The target is a type II toxin-antitoxin system RelE/ParE family toxin from a Deltaproteobacteria bacterium.

Target sequence: MSYCIQVHPEAGILLRTLAPYAVLRLGRALADLADTIGTASEGGVHDLRIDDCVVRFVVDHARRMLEVIHVEQREPLADPMYGLGSSR

Starting nanobody, numbered sequentially along the chain: QVQLQESGGGLVQAGGSLRLSCAASGRTSSLFIMGWFRQAPGKEREFVTAISLSSGSTNYADSVKGRFTISRDNAKNTAYLQMNSLKPEDTAVYYCAGFSLTRGTYGPLFQYWGQGTQVTVSS

Modelled complex:
């Protein structure tokens, strides 16, 4: 049985501001993760990076949920040395 | 919850046009994105185009820019994909996709898929 994806209010507001393709890519990645995560995953906080977006989510095994708590999209920059992977 | 039904697929000669429709039914007010993916035999499903139902903004895969146009009719809860200048490489099953947030701006996120409609472009 796959996990349900639960979006917290702050993350939901941010999702609605993203370009449509970004939402679709994030959504597919989250859905794929929810289908696989119940087999061997640690609980707790995780990050999912897709291109210029980072999604922070909590794995709640007891409730079989992925709780999306934050979404960040940085604007692409022409200089690839600037913002090297948004470390930190 | 939400059901998506594609229509409009078929066989067309290269250079021709088709218009696909994706009708949404059920709890459609929770949808905020609709879009199209496609899958050719032996290939992974790939993004084609999407539209925000709130802002109207759109995105297109590079391979279809200038040839395909996504639009919507909110009164009919339907997204359309106008495909012009079709090429044999466009041959695929086209899937409508939708994303919803059940409580408007938060809550359960659901991804919905249609059953797919075949588009075949002959040379």
């Amino acid at each position: 049985m796959s996990y349900c994806i639960q979006v917290h209010p702050e993350a939901g507001i941010l999702l609605r501001t993203l370009a449509p393709y970004a939402v679709l890519r994030l959504g597919r990645a989250l859905a794929d993760l929810a289908d696989t995560i119940g087999t061997a995953s640690e609980g707790g906080v995780h990050d999912l990076r897709i291109d210029d977006c980072v999604v922070r989510f909590v794995v709640d095994h007891a409730r079989r949920m992925l709780e999306v708590i934050h979404v960040e999209q940085r604007e692409p920059l022409a200089d690839p040395m600037y913002g090297l992977g948004s470390s930190r | 919850q939400v059901q998506l039904q594609e229509s409009g697929g078929g066989l067309v000669q290269a250079g021709g046009s088709l218009r696909l429709s994706c009708a949404a039914s059920g709890r459609t007010s929770s949808l905020f994105i609709m879009g199209w993916f496609r899958q050719a035999p032996g290939k992974e499903r790939e993004f084609v185009t999407a539209i925000s139902l709130s802002s109207g903004s759109t995105n297109y895969a590079d391979s279809v820019k200038g040839r395909f146009t996504i639009s919507r009719d909110n009164a009919k809860n339907t997204a359309y994909l106008q495909m012009n200048s079709l090429k044999p490489e466009d041959t695929a099953v086209y899937y409508c996709a939708g994303f919803s947030l059940t409580r408007g701006t938060y809550g359960p996120l659901f991804q919905y898929w249609g059953q797919g409609t075949q588009v075949t472009v002959s040379s």

All structures and binding effects described here are computed, and none has been tested by experiment.

## Candidate 1: P108I

The mutation P108I in CDR3 increases predicted affinity. Pro108 only grazes the target's Ile5 and Gln6, whereas isoleucine rests against Cys4 and Gln6. The flanking binder residues, Gly107 and Leu109, form backbone hydrogen bonds with this target strand, so the gain may come from closer contact or from relieving proline's constraint on the backbone. This candidate becomes the incumbent, the best design so far.

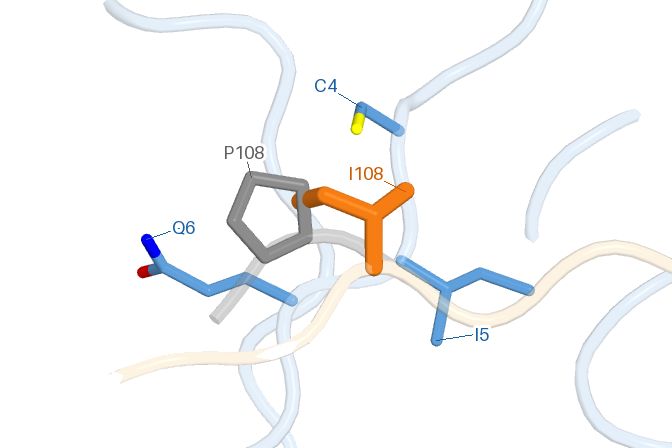
P108I beside target Cys4, Ile5 and Gln6, with the old side chain gray, the new one orange and target residues blue. Only one of the repeated predictions is pictured each time, with dashes for its possible hydrogen bonds; the discussion ignores those that don't recur across predictions.

## Candidate 2: N59E

With N59E in CDR2, computed binding goes down. Asn59 lies against the target's Pro20 and Tyr21 and hydrogen-bonds to the Tyr21 backbone. Glutamate keeps these interactions and also reaches Ala19, so the contacts do not explain the decline. One possibility is the cost of partly burying a charge without a partner. Asn59 stays.

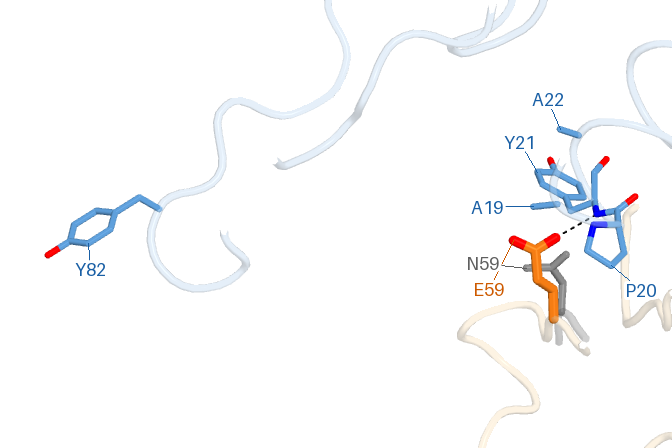
N59E with target Ala19, Pro20 and Tyr21.

## Candidate 3: F32E

The candidate carrying F32E in CDR1 is expected to be a much stronger binder. Phe32 leans on the target's Arg16 and Val23; glutamate instead forms a salt bridge with Arg16. Nearby contacts also shift, with the binder's Phe99 moving from target Leu24 to Val23. Pairing the arginine's positive charge is the likeliest source of the gain, and Glu32 joins the incumbent.

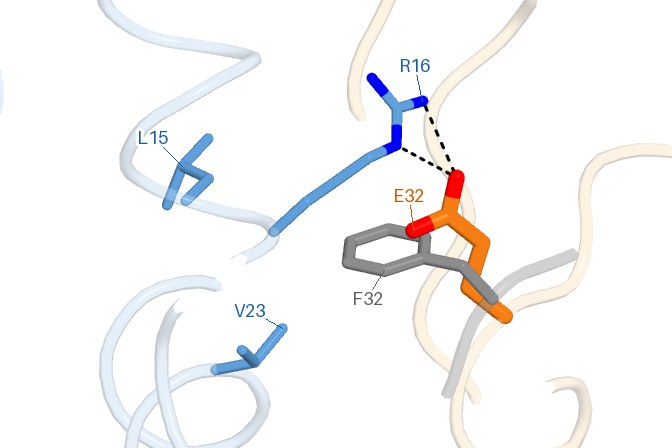
F32E with target Leu15, Arg16 and Val23.

## Candidate 4: A50Q

A50Q in CDR2 sharply decreases predicted affinity. The methyl group of Ala50 sits against the target's Pro20 and Leu24, and with glutamine the complex can no longer be modeled reliably. A long polar side chain probably finds neither room nor a partner on this nonpolar patch. Ala50 is retained.

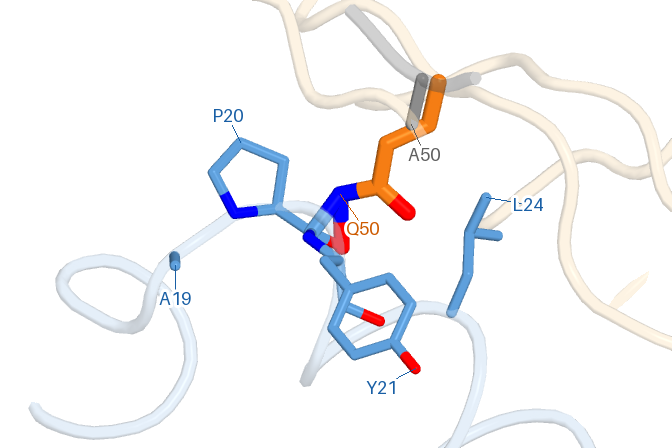
A50Q near target Pro20, Tyr21 and Leu24.

## Candidate 5: E32L

Computed binding falls steeply with E32L. Leucine still touches the target's Arg16 but cannot form a salt bridge, and the binder's Trp113 loses contact with target Arg28. Since leucine is close to glutamate in size, the result suggests that charge matters more here than filling space. The incumbent keeps Glu32.

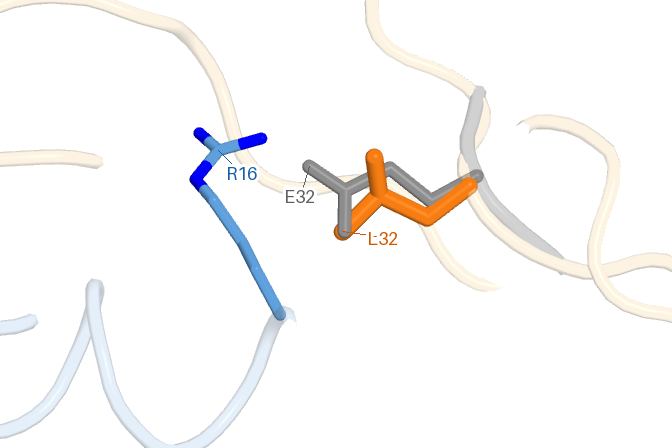
E32L beside target Arg16, with the old binder superimposed on the new pose.

## Candidate 6: I108Q

I108Q leaves predicted affinity about the same. Isoleucine's contacts with the target's Cys4 and Gln6 give way to a light brush along Cys4, Ile5 and Gln6. That this costs so little suggests the earlier gain owed more to removing proline than to isoleucine's own contacts. Ile108 remains.

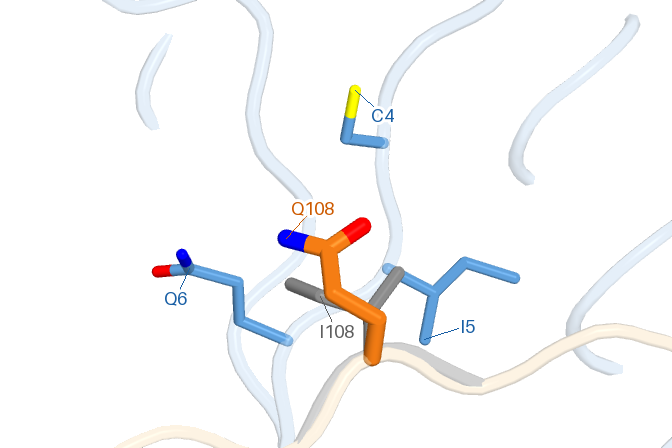
I108Q with target Cys4, Ile5 and Gln6.

## Candidate 7: L101A

L101A in CDR3 is expected to make a far weaker binder. Leu101 spans the target's Val7, on the strand, and Arg16, on a helix. With alanine, no dependable binding arrangement emerges. The leucine probably acts as a hydrophobic anchor between these two elements, a role for which a methyl group is too short. It is kept.

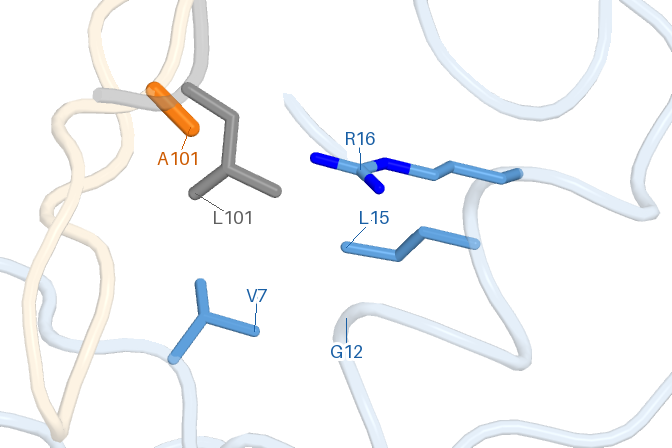
L101A among target Val7, Gly12, Leu15 and Arg16.

## Candidate 8: E32W

Under E32W, predicted affinity decreases greatly. Tryptophan covers the target's Leu15, Arg16 and Val23, a broader surface than glutamate reaches, but gives up the salt bridge. The added nonpolar contact apparently cannot replace the charge pair, so the incumbent stands.

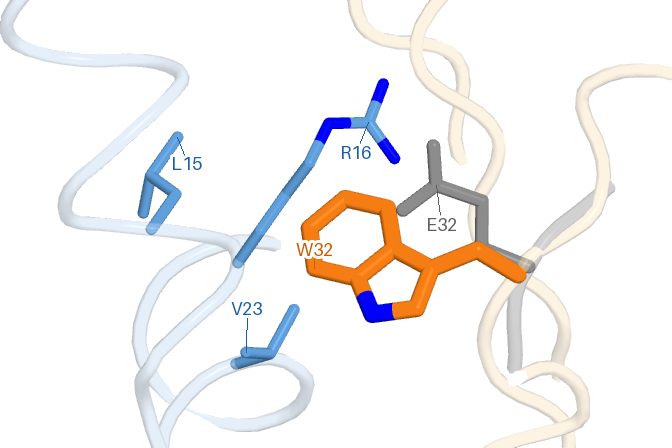
E32W with target Leu15, Arg16 and Val23.

## Candidate 9: A50I

A50I sends computed binding far down. Isoleucine shares the nonpolar character of the target's Pro20 and Leu24, which Ala50 touches, yet the model cannot place this candidate with any certainty. Together with the glutamine result, this points to size as the obstacle. Ala50 stays.

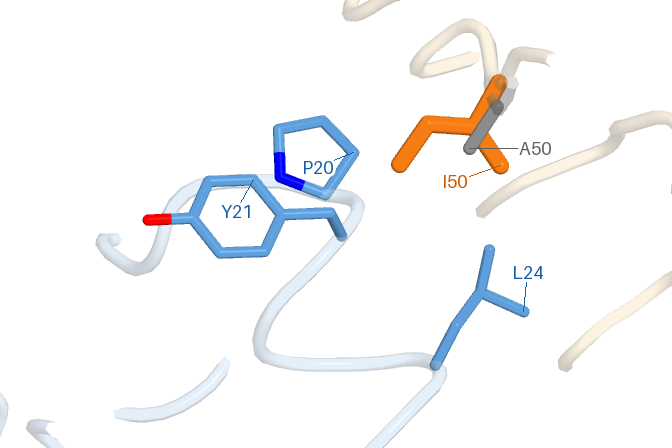
A50I near target Pro20, Tyr21 and Leu24.

## Candidate 10: F99I

The CDR3 mutation F99I causes a large decrease in predicted affinity. Phe99 lies over the target's Val23 and Gly27. Isoleucine keeps both and adds Leu24, while the binder's Gln111 gains a hydrogen bond to the backbone of target Arg28. These contacts do not account for the loss, though a flat ring may fit the helix surface at a glycine better than a branched chain does. Phe99 is retained.

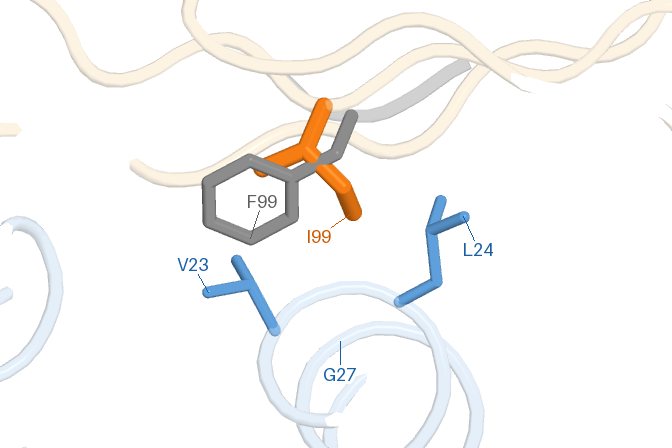
F99I with target Val23, Leu24 and Gly27.

## Candidate 11: G35I

With G35I at the end of CDR1, the nanobody is expected to bind much more weakly. Gly35 is only just in reach of the target's Leu24, and the isoleucine version yields no trustworthy model of the complex. A bulky side chain may crowd Leu24 or disturb the nanobody's own structure. The incumbent keeps its glycine.

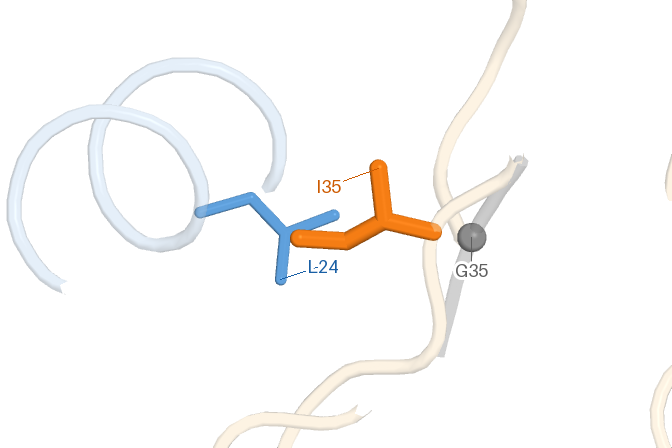
G35I near target Leu24, with the variant superimposed on the earlier design's pose.

## Candidate 12: I33A

Computed binding goes up with I33A in CDR1. Ile33 touches the target's Pro20, Val23 and Leu24, and alanine gives up Val23. In return, the binder's Ser52 meets Pro20, Glu32 lies closer against Arg16, and the Thr102 backbone hydrogen-bonds to Arg16. The smaller side chain seems to let the surrounding loops settle onto the target. This candidate is the new incumbent.

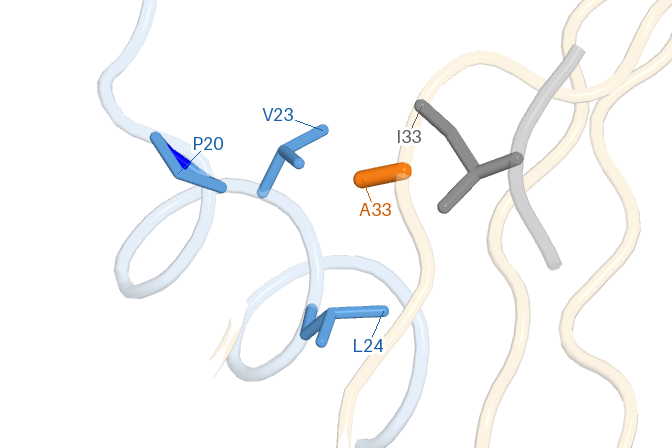
I33A with target Pro20, Val23 and Leu24.

## Candidate 13: A50V

A50V lowers predicted affinity drastically. In the incumbent, Ala50 rests on the target's Pro20; with valine, the binding position becomes uncertain. Even this modest enlargement appears too much, despite the trimming of nearby residue 33. Alanine is kept.

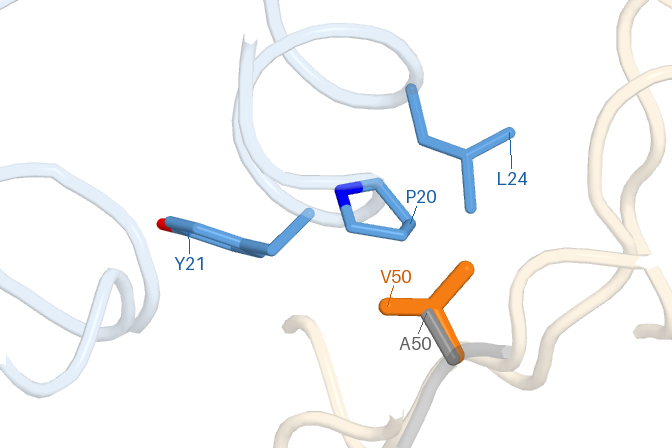
A50V near target Pro20, Tyr21 and Leu24.

## Candidate 14: S57R

Computed binding is essentially unchanged by S57R in CDR2. Serine skims the target's Pro20, while arginine lies along Ala19 and Pro20. Meanwhile, the binder's Arg103 comes near the like-charged target Arg16. The effects may cancel, or this peripheral contact may be worth little. Ser57 remains.

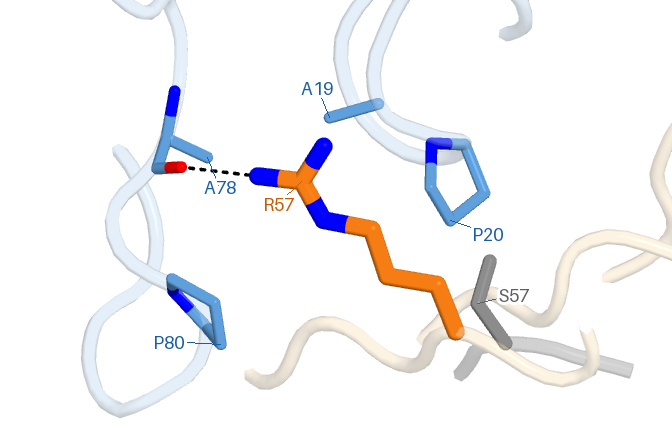
S57R with target Ala19 and Pro20.

## Candidate 15: E32F

The reversion E32F is expected to give a much weaker binder. Phenylalanine again touches the target's Arg16 and Val23, the salt bridge disappears, and the binder's Leu109 loses contact with target Val7. The advantage of glutamate thus persists alongside Ala33, supporting the view that Arg16 is best met by an opposite charge. Glu32 stays.

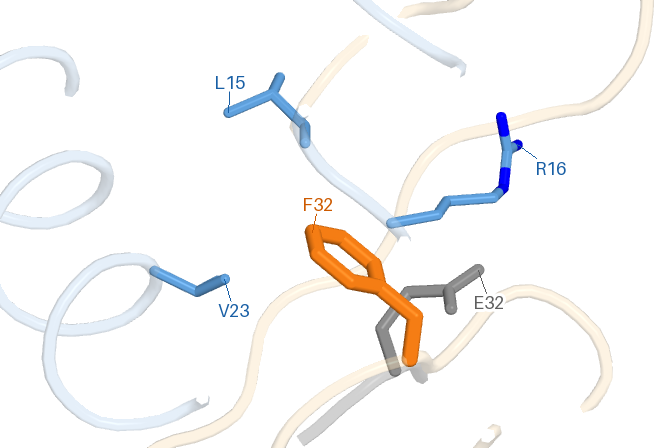
E32F with target Leu15, Arg16 and Val23.

## Candidate 16: G107E

G107E in CDR3 makes no appreciable difference to predicted affinity. Glutamate preserves glycine's backbone hydrogen bond with the target's Val7 and adds a salt bridge to Arg16. However, the backbones of binder Leu101 and Thr102 lose their hydrogen bonds to that arginine. The new interaction seems merely to displace existing ones, and Gly107 is retained.

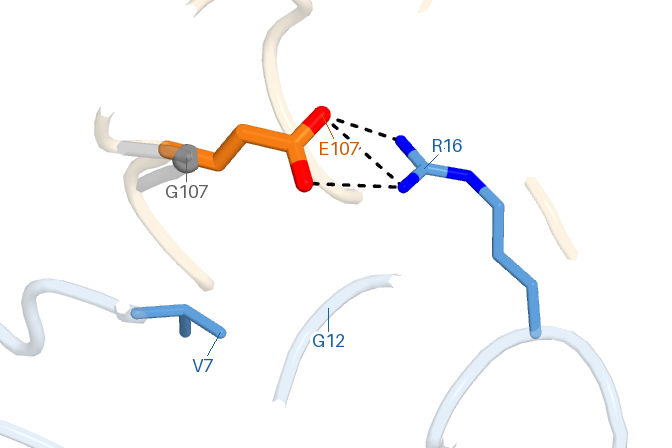
G107E with target Val7, Gly12 and Arg16.

## Candidate 17: F99R

Predicted affinity drops severely with F99R. The ring that covers the target's Val23 and Gly27 is replaced by a flexible, charged chain, and the modeling settles on no credible complex. Arginine is probably ill suited to this nonpolar surface, and like isoleucine it lacks the aromatic ring. The incumbent is unchanged.

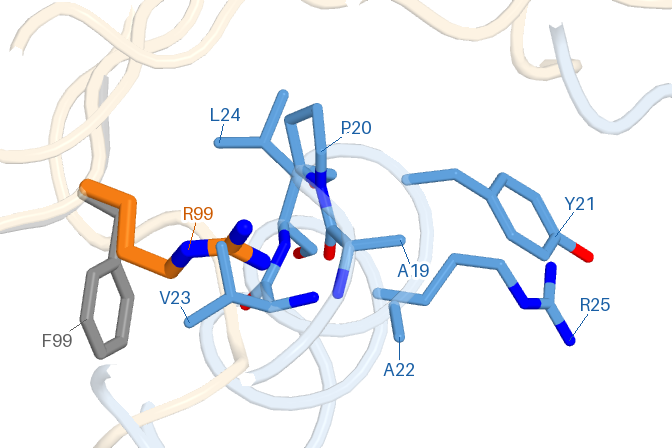
F99R near target Val23 and Leu24, with the variant superimposed on the earlier design's pose.

## Candidate 18: Q111F

The candidate with Q111F in CDR3 is expected to be a stronger binder. Gln111 hydrogen-bonds to the backbone of the target's Leu24 and touches Gly27 and Arg28. Phenylalanine forfeits the hydrogen bond but lies across Leu24, Gly27, Arg28 and Ala31. Covering this largely nonpolar helix face appears to be worth more than the polar bond, and the mutation is adopted.

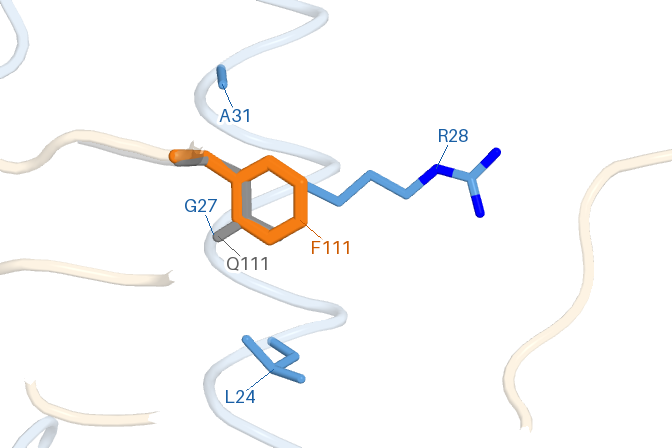
Q111F with target Leu24, Gly27, Arg28 and Ala31.

## The resulting design

The best design overall combines F32E, I33A, P108I and Q111F. Its interface is modeled with confidence, and its predicted affinity is far above that of the starting nanobody.

Final sequence: QVQLQESGGGLVQAGGSLRLSCAASGRTSSLEAMGWFRQAPGKEREFVTAISLSSGSTNYADSVKGRFTISRDNAKNTAYLQMNSLKPEDTAVYYCAGFSLTRGTYGILFFYWGQGTQVTVSS

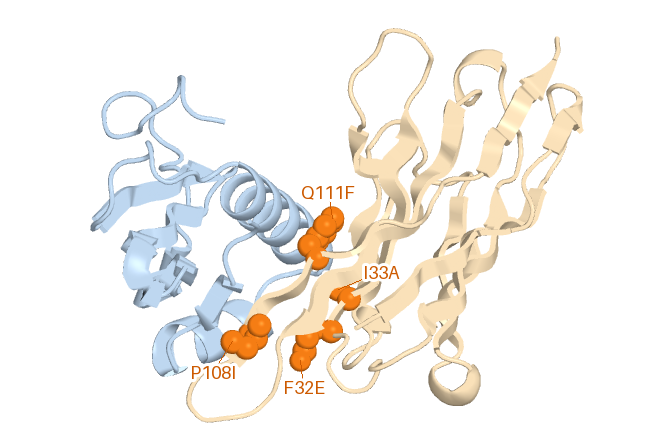
The whole final complex, with the target pale blue, the binder pale orange and the side chains that differ from the start as orange spheres.

## What the target asks of a binder

At the target's Arg16, the predictions favor a charge partner: glutamate at binder position 32 does far better than leucine, phenylalanine or tryptophan. A further glutamate at 107 brings no net benefit. Beside this site, binder Leu101 supplies a hydrophobic side chain against target Val7, Leu15 and Arg16, and should not be shortened to alanine.

Along the target helix from Pro20 to Ala31, the predictions favor nonpolar side chains matched to the available space. Phenylalanines at binder positions 99 and 111 cover the surface around Gly27, and neither isoleucine nor arginine can stand in at 99. Opposite Pro20 and Leu24, small residues are preferred: alanine at 33 and 50, and glycine at 35. Every enlargement tried at 35 or 50 is heavily penalized. Near target Tyr21, neutral asparagine at binder position 59 is favored over glutamate.

The target strand from Cys4 to Val7 is held by backbone hydrogen bonds from binder residues 107 and 109. Between them, the predictions disfavor proline at 108 but accept isoleucine and glutamine about equally.